# Mutating a minibinder against a Paraburkholderia Hpt domain protein

The target is an Hpt domain protein from Paraburkholderia.

Target sequence: MKPVGATKQAGFAGDPHLLQQKALELAGGDHVTARRLLEMIAQTDRTALAALRDSFRTASWDGVGSAAHRIAGSARMLECHEVFALLTRLEAAARGRDIVLATALLPHVADALGELGASIGKALTSTD

Starting binder sequence: VIELNLGSGPAMQYAQVLLDLIRRHRRSRTLSPAERRRFIRLFAEELEDFLAGQGIDVTIDVD

Co-folded model of the target and the binder:
């Protein structure tokens, strides 16, 4: 049995230091641009999550699919594999009109995005 | 070559960051051509997806 919490896997959304390093890599080594990128990803994810929830409320499955696709793109850029997998499943469920699956996925998606948003927030408050 | 006039409104700030990243990587001297193309394609796809959500349908040619 492995000890709990000894090491997180690469690409897991809970490590602010890995997010900071990834953003800097994407920004070509420019810290100002890396910070702007993280800020904009956090903002667009919040907007897309709100649109996702609104689309569920109005039974707009095209809207669910579009919001999920938007967030999956951000997760792919940050190499947040768990988030990417969840949003890809949600998008596919919405496209296939699998309402039961899409509804079951929503709380997991919301939790994963909450964790990612918290990690981005920590990355933005750190100089390292 | 990518020349987009995205305006300066708050809604286009993310698009401007993505465009800046494309421009930065096009002029990079420290990345291999394959790495440069990979980053540029990544940003171009994200930019296309974001703009489509804003009602702007464009295809970014990064060849």

Every structure and binding outcome here is a computed prediction, not a measurement.

## 1. H25Q and F39Y

Is the H25Q/F39Y mutant a stronger or a weaker binder than its parent, the starting design?

Prediction: A stronger one, and it becomes the parent.

On the binder's second helix, Y39 keeps phenylalanine's packing against target E25 and L26, while its hydroxyl allows hydrogen bonds to target K22 and E25. On the first helix, Q25 retains histidine's hydrogen bond to the target backbone at L26 and also reaches that of E25. Either mutation could account for the gain.

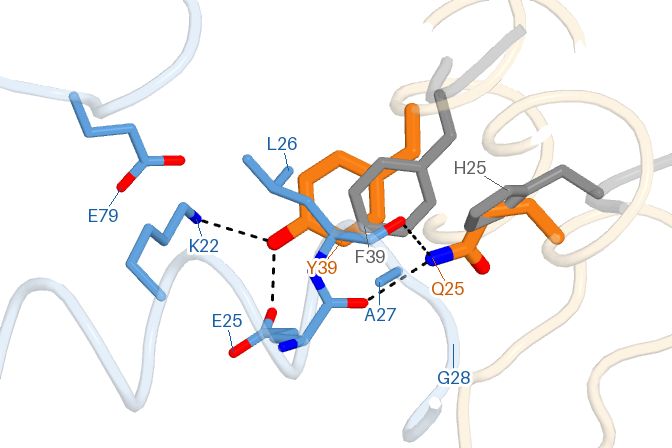
F39Y and H25Q near target K22, E25 and L26, with old side chains gray, new ones orange and target residues blue. Here and below, any dashes link polar atoms that lie close in one sampled model; the text goes by what most predictions agree on, which may be fewer bonds.

## 2. Y39S and D49H

Is binding preserved, improved, or reduced following Y39S and D49H?

Prediction: Greatly reduced.

In the parent, Y39 engages target K22, E25 and L26, and D49, further along the second helix, packs against and hydrogen-bonds to target H69. Serine lacks tyrosine's ring and reach, and histidine removes a negative charge. The mutant cannot be placed reliably on the target, so which loss matters is unclear.

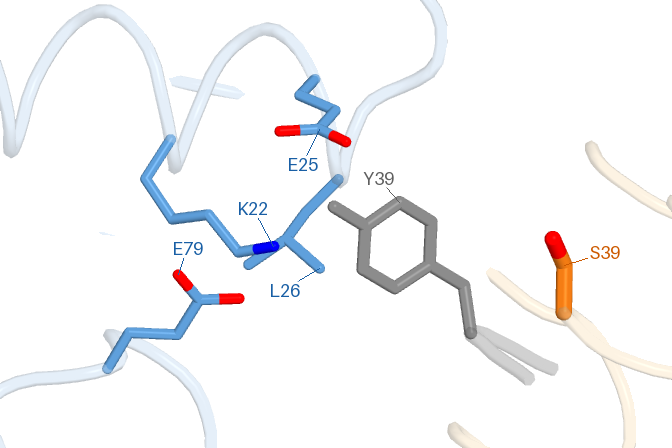
Y39S beside target K22, E25, L26 and E79.

## 3. R24K and L42I

Are R24K and L42I together deleterious to binding?

Prediction: Yes, deleterious.

On the first helix, lysine keeps the salt bridge to target D30 but loses arginine's hydrogen bond to target T33 and its packing against A27 and T33. On the second, I42 only grazes target R76 and M77, where leucine rests. Arginine's broad guanidinium group may suit its site better, though this mutant cannot separate the two effects.

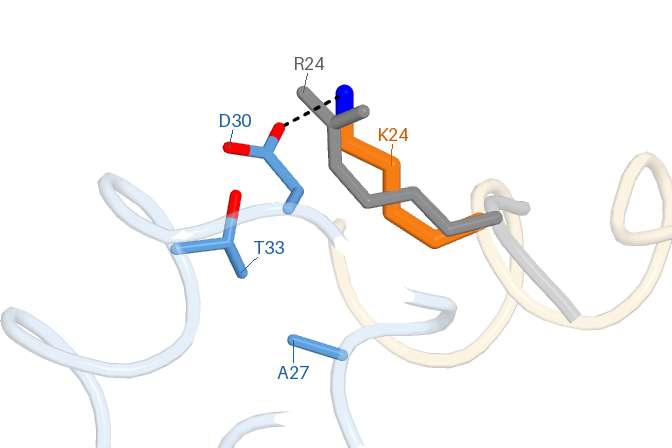
R24K beside target A27, D30 and T33.

## 4. Y14M, R24E, R38K and E45W

Is the Y14M/R24E/R38K/E45W mutant an improvement over the parent?

Prediction: No, it is a long step backward.

No trustworthy complex emerges. In the parent, first-helix Y14 lies against target M40, I41 and T44, while on the second helix R38 skims target E79 and E45 forms a salt bridge with target R76. R24E would turn the attraction to target D30 into repulsion, making it a plausible but unproven cause.

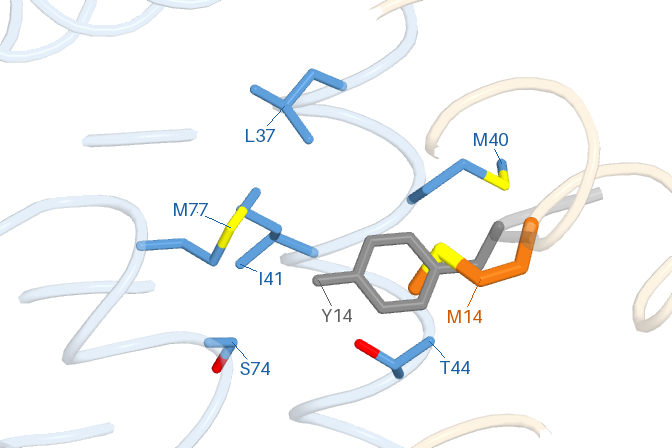
Y14M laid onto the parent's pose, near target M40, I41 and T44.

## 5. V17L, Y39A, E45I and E46D

If V17L, Y39A, E45I and E46D were made, would binding suffer?

Prediction: Yes, severely.

The mutant's position on the target is uncertain, so we reason from the parent. Alanine cannot supply Y39's hydrogen bonds, nor isoleucine the salt bridge to target R76. E46D shortens a side chain lying against target G73 and M77, and V17L enlarges one against target R36 and L37. Any of these may contribute.

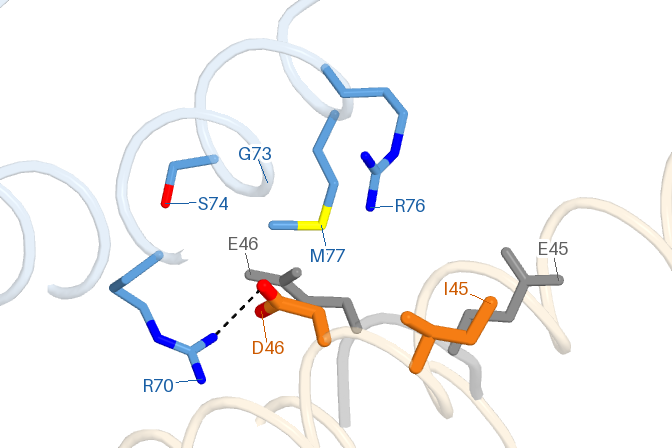
E46D and E45I near target G73, R76 and M77.

## 6. P10L

Can you tell whether P10L damages the interface?

Prediction: Binding likely holds about level, and the mutation is not kept.

Proline, early in the first helix, has no stable contact with the target. Leucine reaches target M40, Q43 and T44, and binder L31 picks up target E25, but binder Y14 loses target I41. Added contact does not automatically bring a predicted gain.

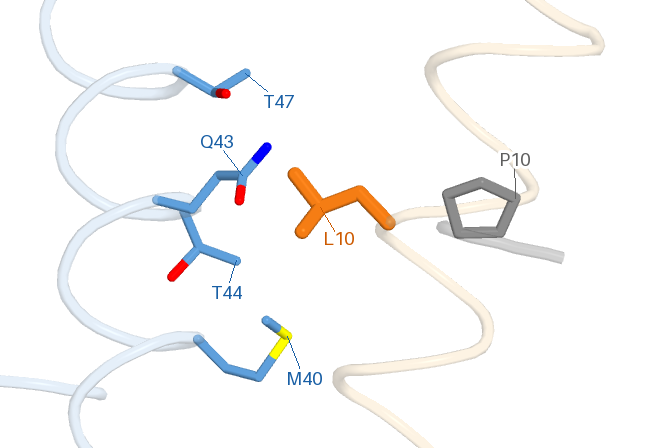
P10L beside target M40, Q43, T44 and T47.

## 7. N5D and V17L

Which better describes the N5D/V17L mutant: a stronger binder than the parent, or a weaker one?

Prediction: A weaker one.

Binder position 5, in a loop, makes no lasting target contact either way. L17 keeps valine's packing with target R36 and L37 and adds M40, while binder D49 stops packing against target H69. Leucine may be too bulky here, or the new charge unhelpful, but the contacts do not settle it.

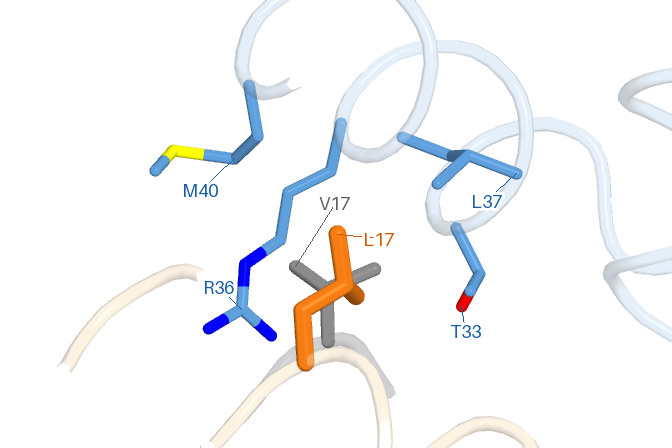
V17L among target T33, R36, L37 and M40.

## 8. F43Y

Does F43Y preserve, improve, or reduce binding?

Prediction: It reduces binding sharply.

Both rings, on the second helix, sit against target L26 and M77. Tyrosine even adds a hydrogen bond to the target's L26 backbone, although binder Y39 loses its bond to target K22. Burying a hydroxyl among these greasy side chains may cost more than the new bond repays.

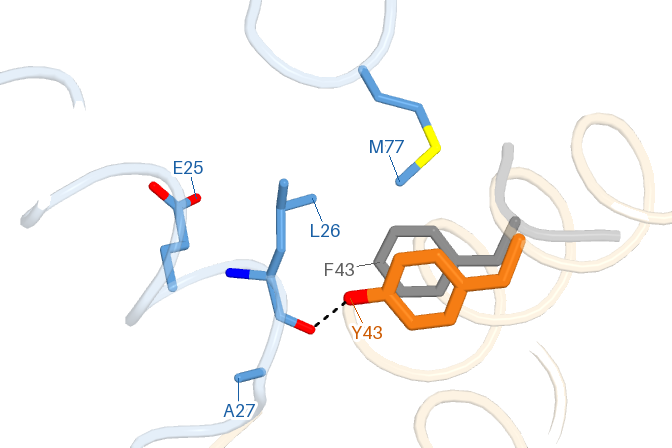
F43Y beside target E25, L26, A27 and M77.

## 9. P10L, Q25H, E45R and F50V

Is the combination of P10L, Q25H, E45R and F50V deleterious to binding?

Prediction: No, it is advantageous, and all four pass into the new parent.

L10 again meets target M40, Q43 and T44, and binder L21 gains target T33. Much else looks unfavorable. H25 gives up glutamine's backbone hydrogen bonds, and V50 loses phenylalanine's faint contact with target T44. R45 packs against target R76, with like charges replacing a salt bridge, and binder Y39 loses its bond to target K22. Since P10L alone is neutral, the contacts leave this gain largely unexplained.

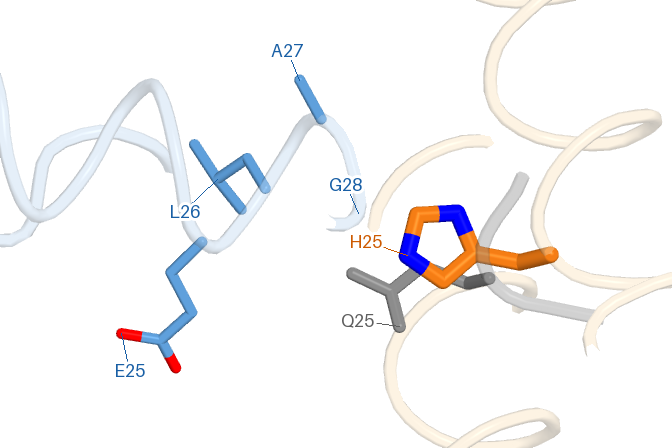
Q25H near target E25, L26, A27 and G28.

## 10. L10H, Y14S, F43M and R45E

Does the L10H/Y14S/F43M/R45E mutant improve on this parent?

Prediction: No, it falls far behind.

H10 hydrogen-bonds to target T44, E45 restores the salt bridge to target R76, and M43 still touches target L26 and M77. However, S14 keeps only target M40, losing I41 and T44. Perhaps new polar bonds cannot make up for the aromatic rings removed at binder positions 14 and 43.

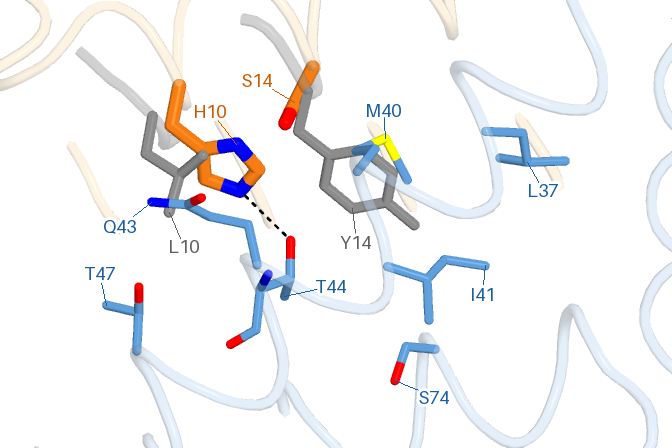
L10H and Y14S near target M40, I41, Q43 and T44.

## 11. V17R and D49L

Would binding suffer if we made V17R and D49L?

Prediction: Yes, it would suffer greatly.

The parent's V17 nestles against target R36, L37 and M40, so arginine would bring bulk and positive charge beside a target arginine. L49 cannot reproduce aspartate's hydrogen bond to target H69. Both explanations are tentative, as the mutant has no dependable bound structure.

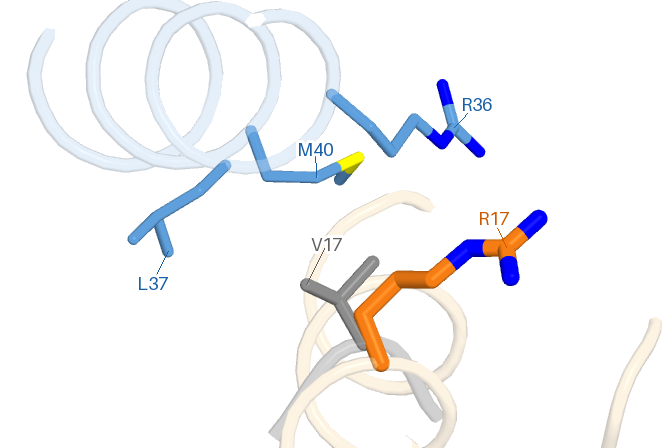
V17R laid onto the parent's pose, near target R36, L37 and M40.

## 12. L42I

Would you say that L42I alone damages the interface?

Prediction: No, it likely benefits binding, and it is carried forward.

Leucine and isoleucine both rest against target M77, so the contacts offer no clear reason, though the different branching may fit better. This points toward R24K as the trouble in mutant 3, with the caution that the parent has since changed.

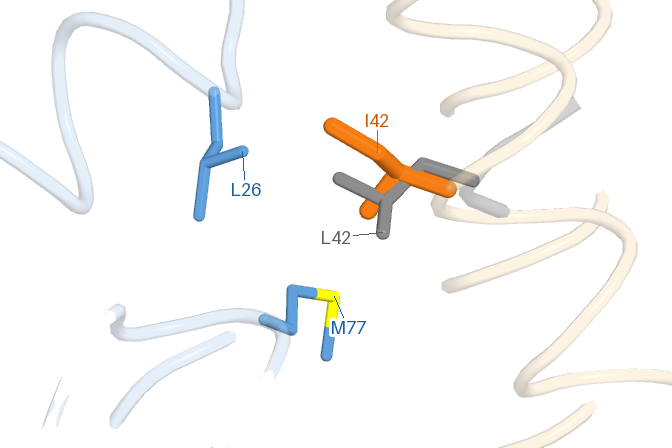
L42I beside target L26 and M77.

## 13. E46H

Does E46H give a stronger binder than the parent, or a weaker one?

Prediction: A weaker one.

Second-helix E46 lies against target G73 and hydrogen-bonds to the target backbone at S74. Histidine touches target G73, S74 and M77 but lacks that bond. Elsewhere, binder L21 loses target T33, and binder H25 loses the parent's hydrogen bond to the target's L26 backbone. Wider packing seems a poor substitute for glutamate's polar contact.

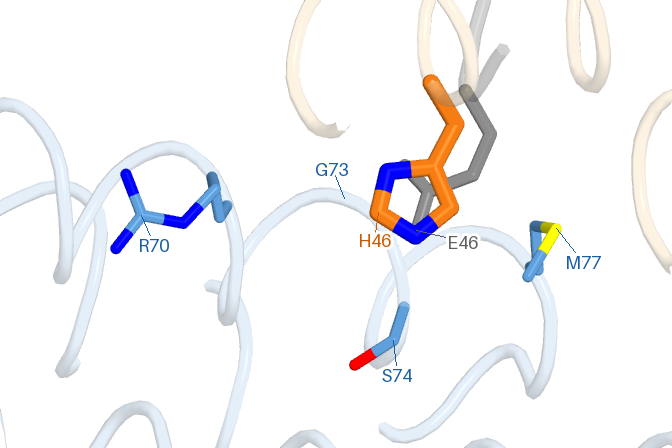
E46H beside target R70, G73, S74 and M77.

## 14. V17Y

After V17Y, is binding preserved, improved, or reduced?

Prediction: Heavily reduced.

No convincing bound arrangement is found. Valine's site against target R36, L37 and M40 probably has too little room for a ring. That would fit the setbacks with leucine and arginine here, although those come with other mutations.

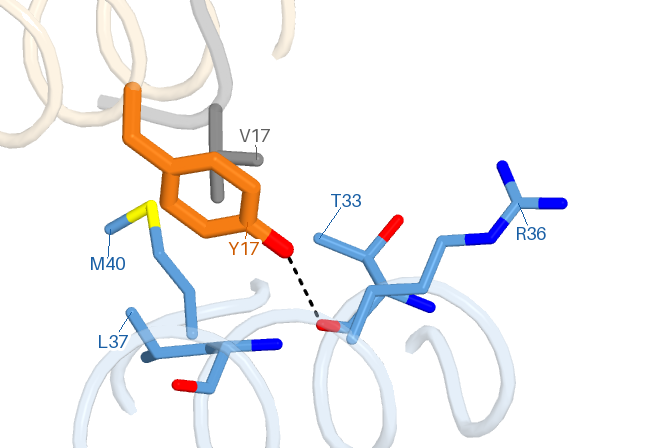
V17Y among target T33, R36, L37 and M40.

## 15. E46K

Is E46K deleterious to binding?

Prediction: Yes, highly deleterious.

The binder shifts on the target. K46 leaves glutamate's site at target G73 and S74 and only brushes target E25 and L26, while binder Y14 and L18 lose target I41 and M77, respectively. Target R70 and R76 flank the original site and may repel lysine.

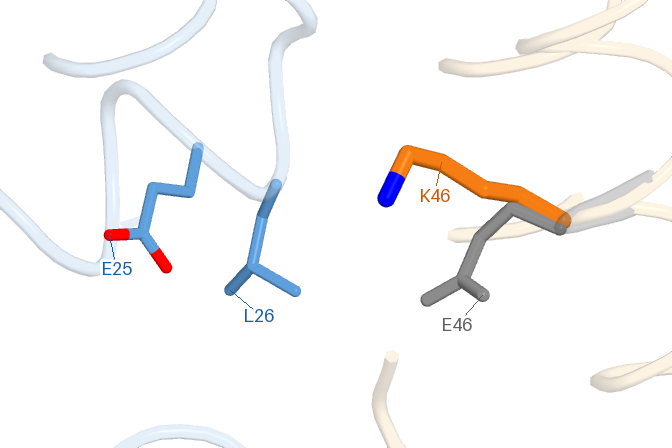
E46K near target E25 and L26, with the parent laid onto the new pose.

## 16. E46P

Is the E46P mutant an improvement over the parent?

Prediction: No, it is a large step backward.

Proline keeps none of glutamate's target contacts. Binder R45 also stops packing against target R76, and binder H25 loses its bond to the target's L26 backbone. With no backbone amide hydrogen, proline may distort the second helix as well.

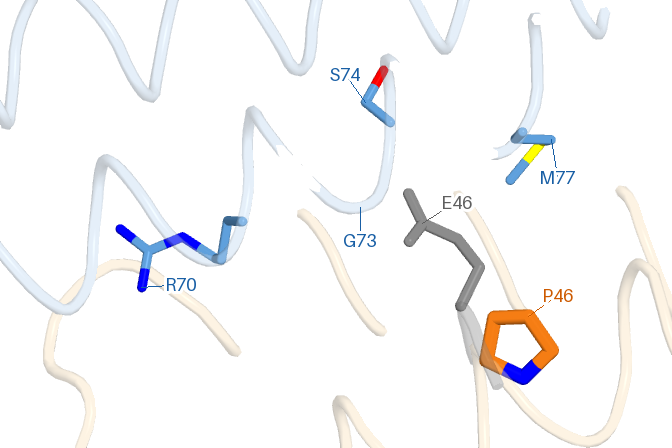
E46P near target R70, G73, S74 and M77.

## 17. Y39G

If Y39G were made, would binding suffer?

Prediction: Yes, it would.

Glycine loses tyrosine's packing against target E25 and L26 and its hydrogen bond to E25. Binder Q13 also parts from target M40, and binder H25 loses its backbone bond to target L26. The missing ring and a more flexible helix could both contribute.

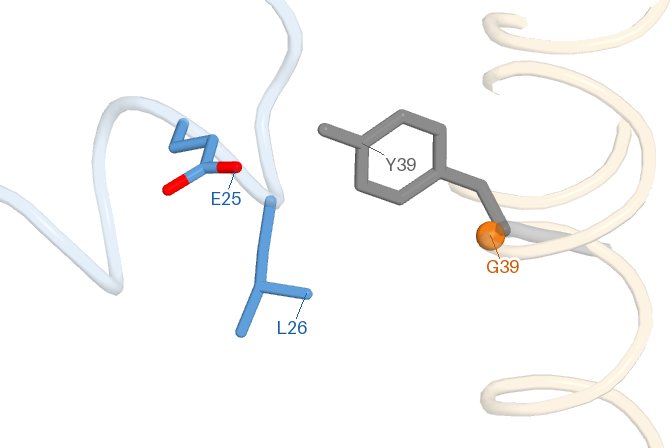
Y39G beside target E25 and L26.

## What this target wants from a binder

Mutant 12 is the best design overall and is predicted to bind far better than the start. It carries P10L, F39Y, L42I, E45R and F50V, with position 25 back to histidine.

Final binder sequence: VIELNLGSGLAMQYAQVLLDLIRRHRRSRTLSPAERRRYIRIFARELEDVLAGQGIDVTIDVD

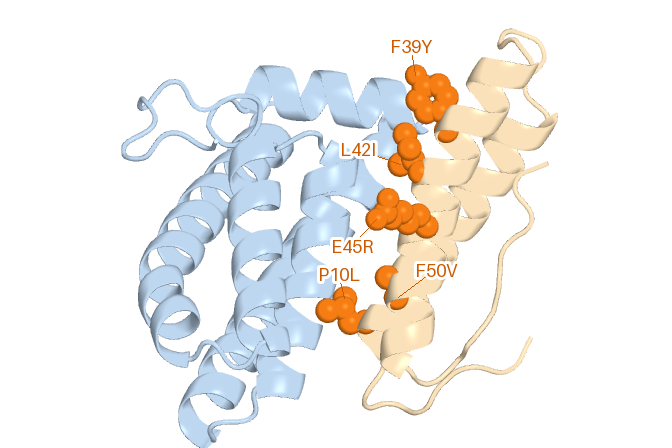
The final complex, with the target pale blue, the binder pale orange and side chains that differ from the start as orange spheres.

The predictions favor two helices presenting a hydrophobic face with polar edges. On the binder's first helix, that means a large ring at 14 against target M40, I41 and T44, a compact valine at 17, and arginine at 24 for target D30 and T33. Binder L18 and L21 add packing but are never varied.

On the second helix, they favor tyrosine at 39 for target E25 and L26, isoleucine at 42 and phenylalanine at 43 against target M77, and glutamate at 46 near target G73 and S74. Aspartate at 49 appears to suit target H69, though it is never changed alone. Binder L10, R45 and V50 show a predicted benefit only within a group of mutations.

The predictions argue against bulk at binder position 17, a hydroxyl on the ring at 43, very small residues at 39, and histidine, lysine or proline at 46.